The target is a nucleotidyltransferase domain-containing protein from Clostridia. The site considered here spans a helical face bearing aromatic and acidic side chains, together with neighboring strands and loops.

Target sequence: MRKRYSLIKKKRSVILNKIKDLLAAKKEISFVYVHGSFIDGETFSDIDIAVYLSPMPAGTDSIYYEFALESAIEEQTGYPVDVRIINKAPLSFKFSVLRSGKCILEKDEDLRVAFQERTTSMYYDFAPFREQYLKEVLKL

Starting antibody Fv: VH: QVQLQESGPGLVKPSETLSLTCAVSGYSISDYRYLGWIRQPPGKGLEWIGSINRREITAYNPSLKSRVTISVDTSKNQFSLKLSSVTAADTAVYYCAGAGFGSYALSNWGQGTLVTVSS VL: QSVLTQPPSVSAAPGQKVTISCSGSSSNVGGMLVSWYQQLPGTAPKRLIYDNSKRSSGIPDRFSGSKSGTSATLGITGLQTGDEADYYCGTHKGKISVVFGGGTKLEIK

Predicted structure:
């Protein structure tokens, strides 16, 4: 059975503010969503964080960047953390984060709104086509 | 005290499936960032086989990928390895390991179990 | 062959110092965190160093790790006969994909 945590809403807000303050100091982070069961569940197993970078740091390996953020946030919060750079994440993941996640940091509103509009538009344009294609491919 | 212990048949016939279980005590398997299987042929170096994380997402060594399955049973605090279609080249000591809180580097290792593939 | 290159063996006398190198590329050693493992004869690997230079709990400070460019180094001072072992460096190719060096046998003469 995966370890689960139970925290009241007030304590979750304290943790979100710690995450916000830590990430706000990173110049390349433009906006941040927290998603998953930490936001919408009675219990959670980790804290899922999506970050949008602008500009993308030159020569930075995205896996190393995600490792460093996870370690720093885990040290501050004491909970398991999963960080993902959302800039080039799969479309279905981007949409899931926007639909059910909470934006906790926004340095550039126009950039976040543009990301949301583009992601939502692309998702609805492809959703019925993708479902039809998968049904036809599964027959193959 | 945290302990990982491999178990399974020490002798497997060619073309059959090697099946191992890693039992974890003193620590919840769900608290590892990921769990992995590593093997070491006699007199040779360490070879990563594959890993599984808390969300059951897997990664496998490309040279073994088509033959490897790693799974988790959180109710038993165990995870397992299946390696299909074995040959003598799969003879090795097999280790399970986990990466704990604070780093992605593997921190806890089992004692290892020798698996011999012989006709 | 291993993506991470280590010397096959090194040797030194008790009380001396030795270094073990781990050479890779900008995409693994240069861009990733390096770990070091000790494997005493007939035993499982034990993590010595993680995140380039941090010692695991219970590891004496005569073991040290560093990284420069695409090369990582394990340093061992005050060598003891009990340090005779195989030493492996490790990195990640992805969050849960692991890469090991070929290993270095340390002989104490």
């Amino acid at each position: 059975m995966r370890k689960r945590y139970s925290l009241i809403k007030k304590k979750r807000s304290v943790i979100l503010n710690k995450i916000k303050d830590l990430l706000a100091a990173k110049k390349e982070i433009s906006f941040v969503y927290v998603h998953g069961s930490f936001i919408d569940g009675e219990t959670f197993s980790d804290i899922d964080i999506a970050v949008y970078l602008s500009p993308m740091p030159a020569g930075t390996d995205s896996i190393y960047y995600e490792f460093a953020l996870e370690s720093a946030i885990e040290e501050q919060t004491g909970y398991p953390v999963d960080v993902r750079i959302i800039n080039k994440a799969p479309l279905s993941f981007k949409f899931s984060v926007l639909r059910s996640g909470k934006c906790i940091l926004e340095k550039d509103e126009d950039l976040r709104v543009a990301f949301q509009e583009r992601t939502t538009s692309m998702y609805y344009d492809f959703a019925p086509f993708r479902e039809q294609y998968l049904k036809e491919v599964l027959k193959l | 005290q945290v302990q990982l212990q491999e178990s399974g048949p020490g002798l497997v016939k060619p073309s059959e499936t090697l099946s191992l279980t890693c039992a974890v005590s003193g620590y919840s398997i769900s608290d590892y960032r990921y769990l992995g299987w590593i093997r070491q042929p006699p007199g040779k170096g360490l070879e990563w086989i594959g890993s599984i994380n808390r969300r059951e997402i897997t990664a496998y060594n490309p040279s073994l990928k088509s033959r490897v399955t790693i799974s988790v049973d959180t109710s038993k605090n165990q995870f397992s390895l299946k390696l299909s279609s074995v040959t003598a080249a799969d003879t090795a000591v097999y280790y399970c390991a986990g990466a704990g809180f604070g780093s992605y580097a593997l921190s806890n290792w089992g004692q290892g179990t020798l698996v011999t593939v012989s006709s | 062959q291993s993506v991470l290159t280590q010397p096959p063996s090194v040797s030194a006398a008790p009380g001396q110092k030795v270094t073990i190198s781990c050479s890779g590329s900008s995409s693994n050693v240069g861009g990733m965190l390096v770990s070091w493992y000790q494997q005493l004869p007939g035993t499982a690997p034990k993590r010595l160093i993680y995140d380039n230079s941090k010692r695991s709990s219970g590891i004496p400070d005569r073991f040290s790790g560093s990284k420069s460019g695409t090369s990582a180094t394990l340093g061992i001072t005050g060598l003891q006969t009990g340090d005779e072992a195989d030493y492996y460096c490790g990195t990640h190719k992805g969050k849960i994909s692991v890469v090991f060096g070929g290993g270095t046998k340390l002989e104490i003469k």

Binder residues are labelled heavy or light and numbered sequentially along each chain. All structures and outcomes here are computed, and none has been checked by experiment. Each candidate is made from and compared with the reference, the best design so far, initially the starting Fv.

## Candidate 1

The starting Fv has no reliable pose, so its contacts are unknown. What does heavy p.Glu56Ile + heavy p.Tyr104Ile do in CDR-H2 and CDR-H3?

Prediction: The pair is predicted to impair binding. The pose stays uncertain, leaving no contacts to explain why.

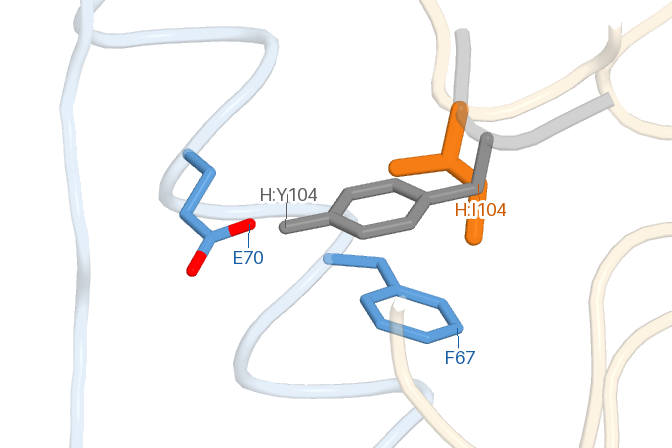
Heavy p.Tyr104Ile, old side chain gray and new orange, with target Phe67 and Glu70 in blue. Throughout, dashed lines are the polar contacts of just the one model drawn; some don't hold up in repeat predictions, and the text doesn't count them.

## Candidate 2

With contacts still unknown, how does heavy p.Arg55Lys + light p.Gly31Ala fare in CDR-H2 and CDR-L1?

Prediction: It is computed to be unfavorable, again without a pose to interpret.

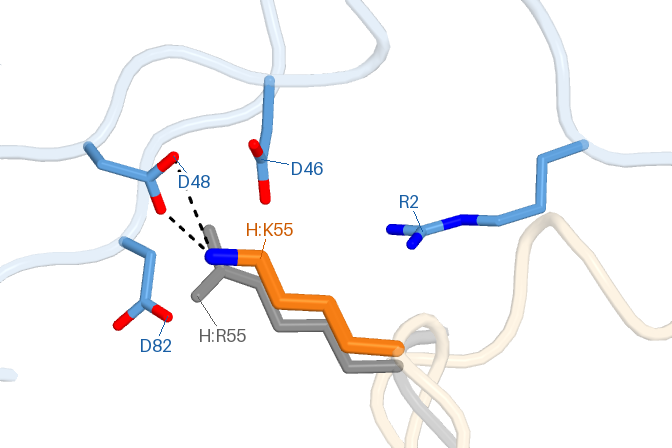
Heavy p.Arg55Lys with target Arg2, Asp46, Asp48 and Asp82.

## Candidate 3

From the same start, what follows from heavy p.Arg54Tyr + heavy p.Arg55Lys + light p.His92Asn, in CDR-H2 and CDR-L3?

Prediction: The set is predicted to stabilize the complex and becomes the reference. A defined pose emerges: heavy Tyr54 hydrogen-bonds to target Asp46 and rests against it and Pro80. Heavy Lys55 lies against target Arg2 and forms salt bridges with Asp46, Asp48 and Asp82, while light Asn92 grazes target Phe67. Lysine plausibly suits this acidic cluster, but no substitution can be credited alone.

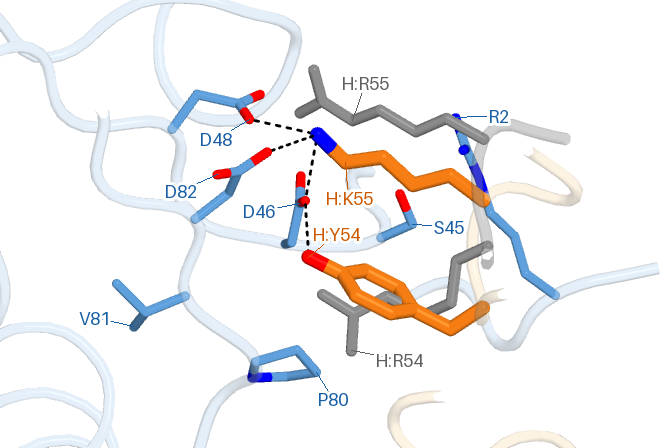
Heavy p.Arg54Tyr + heavy p.Arg55Lys with target Asp46, Asp48, Pro80 and Asp82.

## Candidate 4

Light Val29 in CDR-L1 makes no lasting target contact. Does light p.Val29Ser matter?

Prediction: It is predicted to improve binding and is kept. Serine also stays off the target, but light Asn92 now packs against target Phe67, suggesting an indirect effect on loop shape.

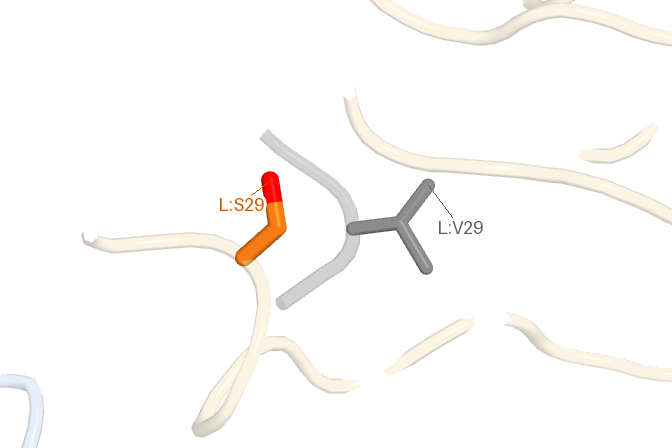
Light p.Val29Ser, with no target residue close enough to show.

## Candidate 5

Heavy Arg33 in CDR-H1 forms salt bridges with target Glu70 and Glu74. In CDR-H3, heavy Phe101 lies against target Glu74 and Pro80, and heavy Tyr104 against target Phe67 and Glu70, hydrogen-bonding to the latter. What does heavy p.Arg33Lys + heavy p.Phe101Tyr + heavy p.Tyr104Asp do?

Prediction: It is predicted to destabilize the complex severely, and the pose becomes unreliable. Aspartate may be repelled by target Glu70, though any of the substitutions could contribute.

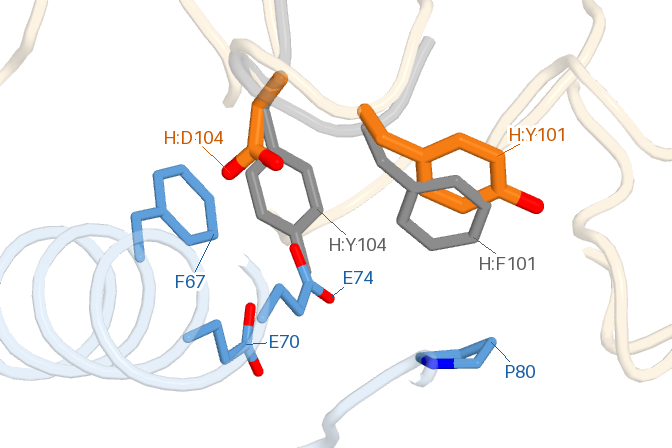
Heavy p.Phe101Tyr + heavy p.Tyr104Asp laid onto the reference pose, with target Phe67, Glu70, Glu74 and Pro80.

## Candidate 6

Heavy Tyr104 offers both ring packing and a hydrogen bond to target Glu70. What happens when heavy p.Tyr104Phe removes its hydroxyl?

Prediction: Computed binding is about unchanged, and tyrosine stays. Phenylalanine still meets target Phe67 and Glu70, so the lost hydrogen bond appears dispensable.

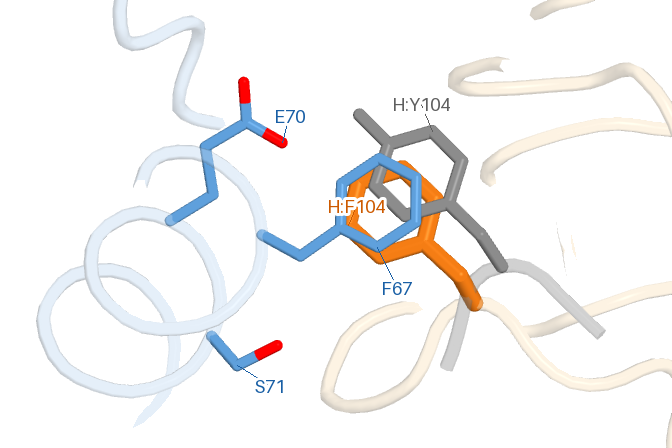
Heavy p.Tyr104Phe with target Phe67, Glu70 and Ser71.

## Candidate 7

Heavy Arg33 pairs with target Glu70 and Glu74. How does heavy p.Arg33Ser fare?

Prediction: This single substitution is predicted to impair binding greatly, leaving no trustworthy pose. Short, neutral serine cannot form salt bridges, which suggests that those of arginine anchor the binder on the helix.

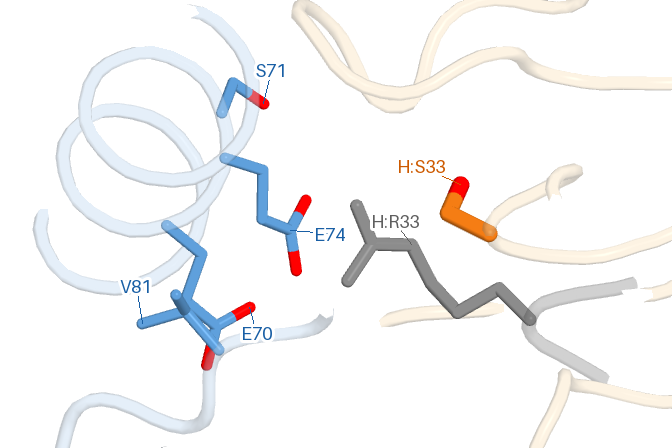
Heavy p.Arg33Ser with target Glu70, Ser71, Glu74 and Val81.

## Candidate 8

Heavy Gly102 in CDR-H3 brushes target Ser71 and Glu74. Light Lys95 in CDR-L3 pairs with target Glu66, Glu70 and Asp82, packs against Glu66 and Phe67, and hydrogen-bonds to the Val83 backbone. What comes of heavy p.Gly102Lys + light p.Lys95Asp?

Prediction: The pair is computed to be highly unfavorable, with no dependable pose. Charge reversal among the target's acids is a likely cause, although lysine in place of glycine may also crowd the helix.

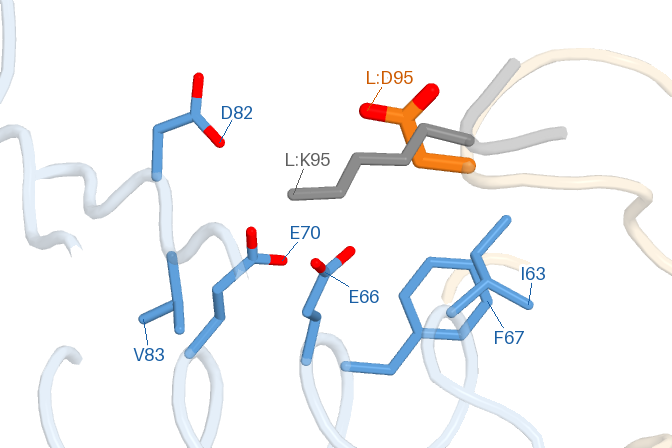
Light p.Lys95Asp laid onto the reference pose, with target Glu66, Phe67, Glu70 and Asp82.

## Candidate 9

Heavy Asp31 in CDR-H1 forms a salt bridge with target Lys3, while heavy Ile57 in CDR-H2 has no persistent contact. What does heavy p.Asp31Phe + heavy p.Ile57Leu do?

Prediction: It is predicted to destabilize the complex. Neither new residue holds onto the target, so the lost salt bridge is the simplest explanation, though it is not tested alone.

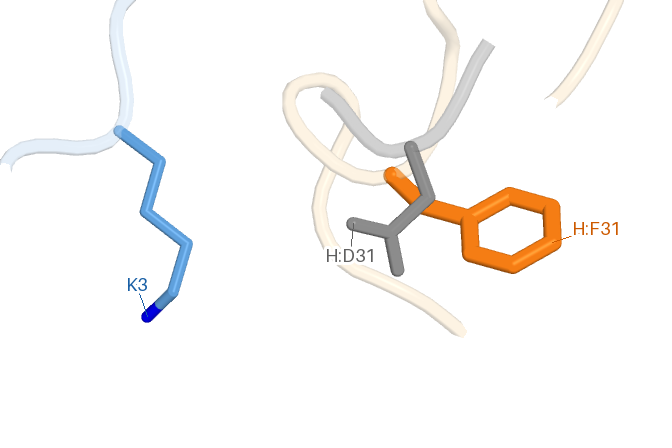
Heavy p.Asp31Phe with target Lys3.

## Candidate 10

Heavy Ala59 in CDR-H2 has no regular partner on the target. What is the effect of heavy p.Ala59Gly?

Prediction: Glycine is computed to be favorable and carries forward. It makes no lasting contact itself, but heavy Leu35 now meets target Met1, and heavy Glu56 hydrogen-bonds to that residue's backbone. Removing the methyl group may let the loop settle differently.

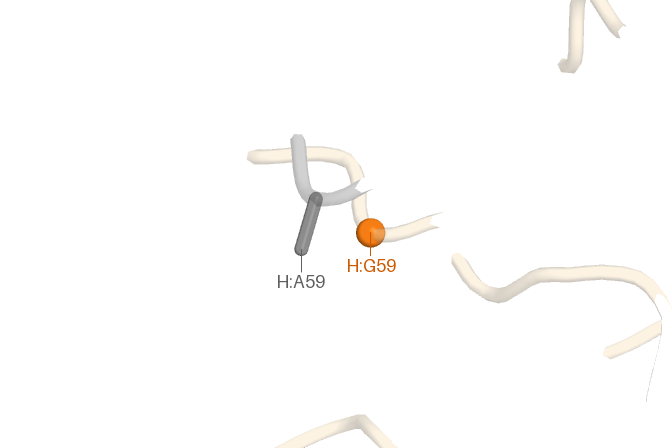
Heavy p.Ala59Gly, with no target residue near enough to draw.

## Candidate 11

Light Asn28 in CDR-L1 grazes target Asp61. How does light p.Asn28His compare?

Prediction: It is computed to be roughly neutral and is not adopted. Histidine only skims target Thr60 and Tyr64, apparently trading one marginal arrangement for another.

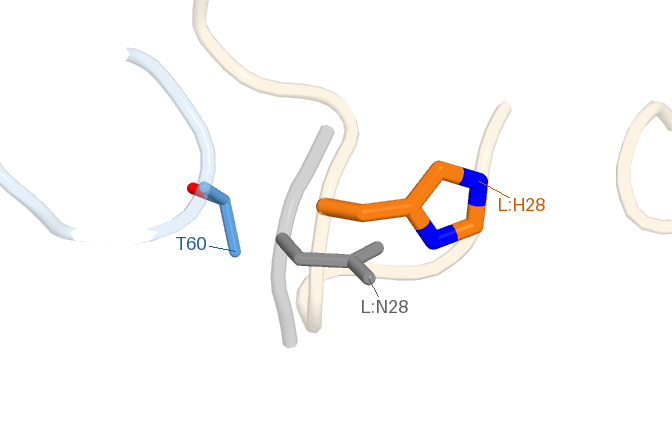
Light p.Asn28His with target Thr60.

## Candidate 12

Heavy Tyr54 rests against target Asp46 and Pro80 and hydrogen-bonds to the former. What does heavy p.Tyr54His do?

Prediction: Histidine is predicted to impair binding. It keeps the hydrogen bond but loses the packing. Heavy Lys55 also loses its salt bridge to target Asp82, and heavy Glu56 its packing against target Met1. The larger ring probably helps seat the whole loop.

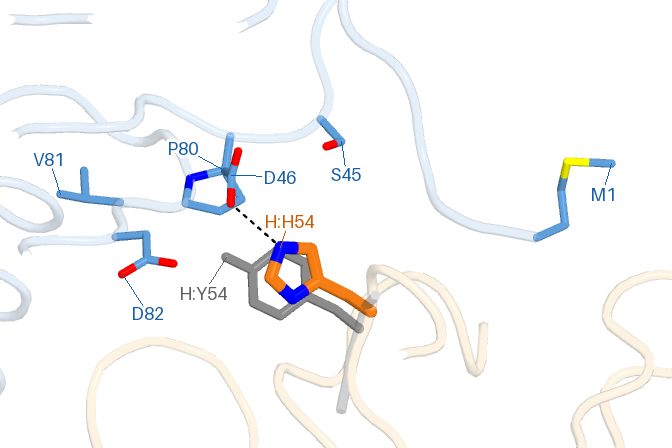
Heavy p.Tyr54His with target Met1, Asp46, Pro80 and Asp82.

## Candidate 13

Heavy Tyr54 engages target Asp46 and Pro80, and light Met32 in CDR-L1 lies against target Tyr64. Light Asn92 meets target Phe67, and its backbone hydrogen-bonds to target Tyr64. What follows from heavy p.Tyr54Arg + light p.Met32Leu + light p.Asn92His?

Prediction: The set is predicted to destabilize the complex greatly. Heavy Arg54 retains only target Pro80, light Leu32 scarcely reaches target Tyr64, and light His92 keeps target Phe67 but loses the hydrogen bond. Heavy Leu35 and Glu56 release target Met1. Losses across both chains probably add up.

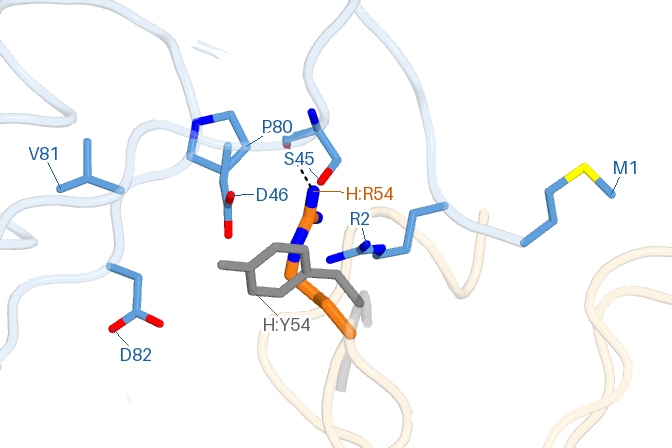
Heavy p.Tyr54Arg with target Met1, Asp46 and Pro80.

## Candidate 14

Light Lys95 bridges target Glu66, Glu70 and Asp82, also contacting Phe67 and the Val83 backbone. How does light p.Lys95Arg fare?

Prediction: Arginine is predicted to improve binding and enters the reference. It keeps the salt bridges to target Glu66 and Glu70, the Phe67 packing and the Val83 hydrogen bond, gives up Asp82, and lies against target Arg84. Its flat guanidinium group may pack well enough to offset that nearby like charge.

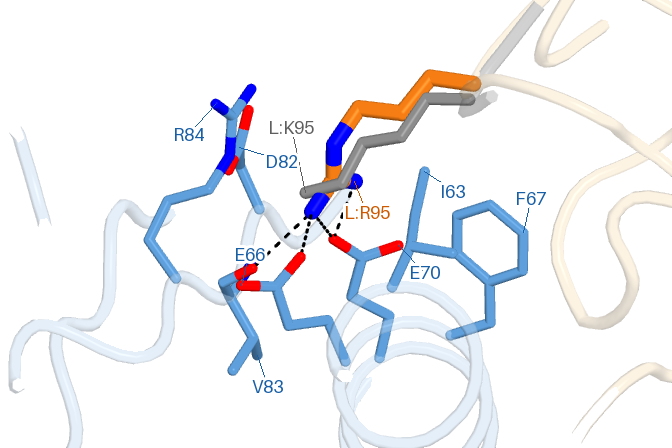
Light p.Lys95Arg with target Glu66, Phe67, Glu70, Val83 and Arg84.

## Candidate 15

Light Gly31 just reaches target Tyr64. What does light p.Gly31Ala do?

Prediction: Predicted binding stays about level, and the reference stands. Alanine only brushes target Gly59 and Tyr64, apparently too lightly to matter.

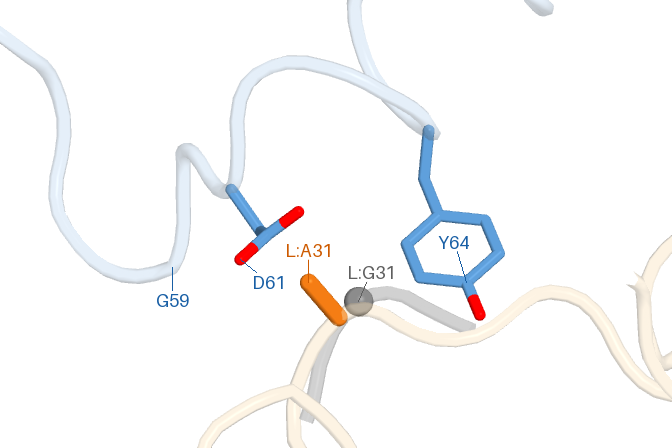
Light p.Gly31Ala with target Gly59, Asp61 and Tyr64.

## Candidate 16

Light Gly31 grazes target Tyr64, and light Ile96 in CDR-L3 makes no sustained contact. What about light p.Gly31Ala + light p.Ile96Val?

Prediction: The pair is predicted to stabilize the complex, and both are kept. Light Ala31 now packs against target Tyr64, light Val96 stays off the target, and light Leu33 loses its packing against target Phe67. Since alanine alone is neutral, valine appears to make the difference, by itself or by helping to position the alanine.

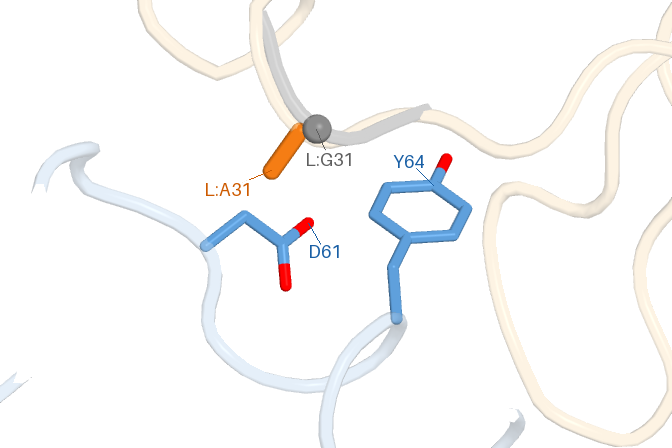
Light p.Gly31Ala with target Asp61 and Tyr64.

## Candidate 17

Heavy Ser30 in CDR-H1 touches target Lys3, heavy Tyr54 engages target Asp46 and Pro80, and light Met32 meets target Tyr64. What does heavy p.Ser30Phe + heavy p.Tyr54Ile + light p.Met32Leu do?

Prediction: It is computed to be strongly unfavorable, and no reliable pose remains. Losing tyrosine's ring is a plausible cause, consistent with the other replacements there, but the effects cannot be separated.

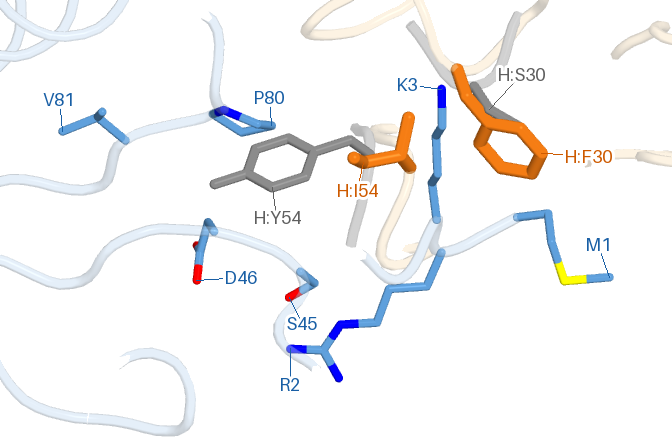
Heavy p.Ser30Phe + heavy p.Tyr54Ile laid onto the reference pose, with target Lys3, Asp46 and Pro80.

## What the predictions favor

Candidate 16 is the best design overall, with a confidently modelled interface and far better predicted binding than the start. It carries heavy p.Arg54Tyr + p.Arg55Lys + p.Ala59Gly and light p.Val29Ser + p.Gly31Ala + p.His92Asn + p.Lys95Arg + p.Ile96Val.

Final sequence: VH: QVQLQESGPGLVKPSETLSLTCAVSGYSISDYRYLGWIRQPPGKGLEWIGSINYKEITGYNPSLKSRVTISVDTSKNQFSLKLSSVTAADTAVYYCAGAGFGSYALSNWGQGTLVTVSS VL: QSVLTQPPSVSAAPGQKVTISCSGSSSNSGAMLVSWYQQLPGTAPKRLIYDNSKRSSGIPDRFSGSKSGTSATLGITGLQTGDEADYYCGTNKGRVSVVFGGGTKLEIK

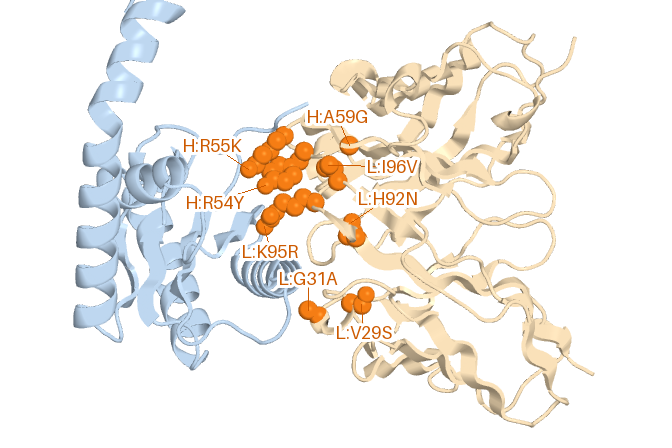
The final complex, target pale blue and binder pale orange, with side chains that differ from the start as orange spheres.

The predictions favor long, positive side chains facing the target's acids: heavy Arg33 at target Glu70 and Glu74, heavy Lys55 at target Asp46 and Asp82, and light Arg95, preferred to lysine, at target Glu66 and Glu70. Heavy Asp31 supplies the opposite pairing with target Lys3.

Packing complements these charges. Heavy position 54 favors tyrosine against target Asp46 and Pro80, heavy Phe101 also covers that proline, and heavy position 104 accepts tyrosine or phenylalanine against target Phe67. Light Ala31, Met32 and Leu33 gather around target Tyr64, which hydrogen-bonds to the backbone of light Asn92. Away from direct contact, the smaller heavy Gly59, light Ser29 and light Val96 appear to help indirectly.

The predictions argue most directly against serine at heavy 33 and histidine at heavy 54. Less certainly, because these substitutions come in groups, they disfavor aspartate at heavy 104 or light 95, bulk at heavy 102, leucine at light 32 and loss of the acid at heavy 31.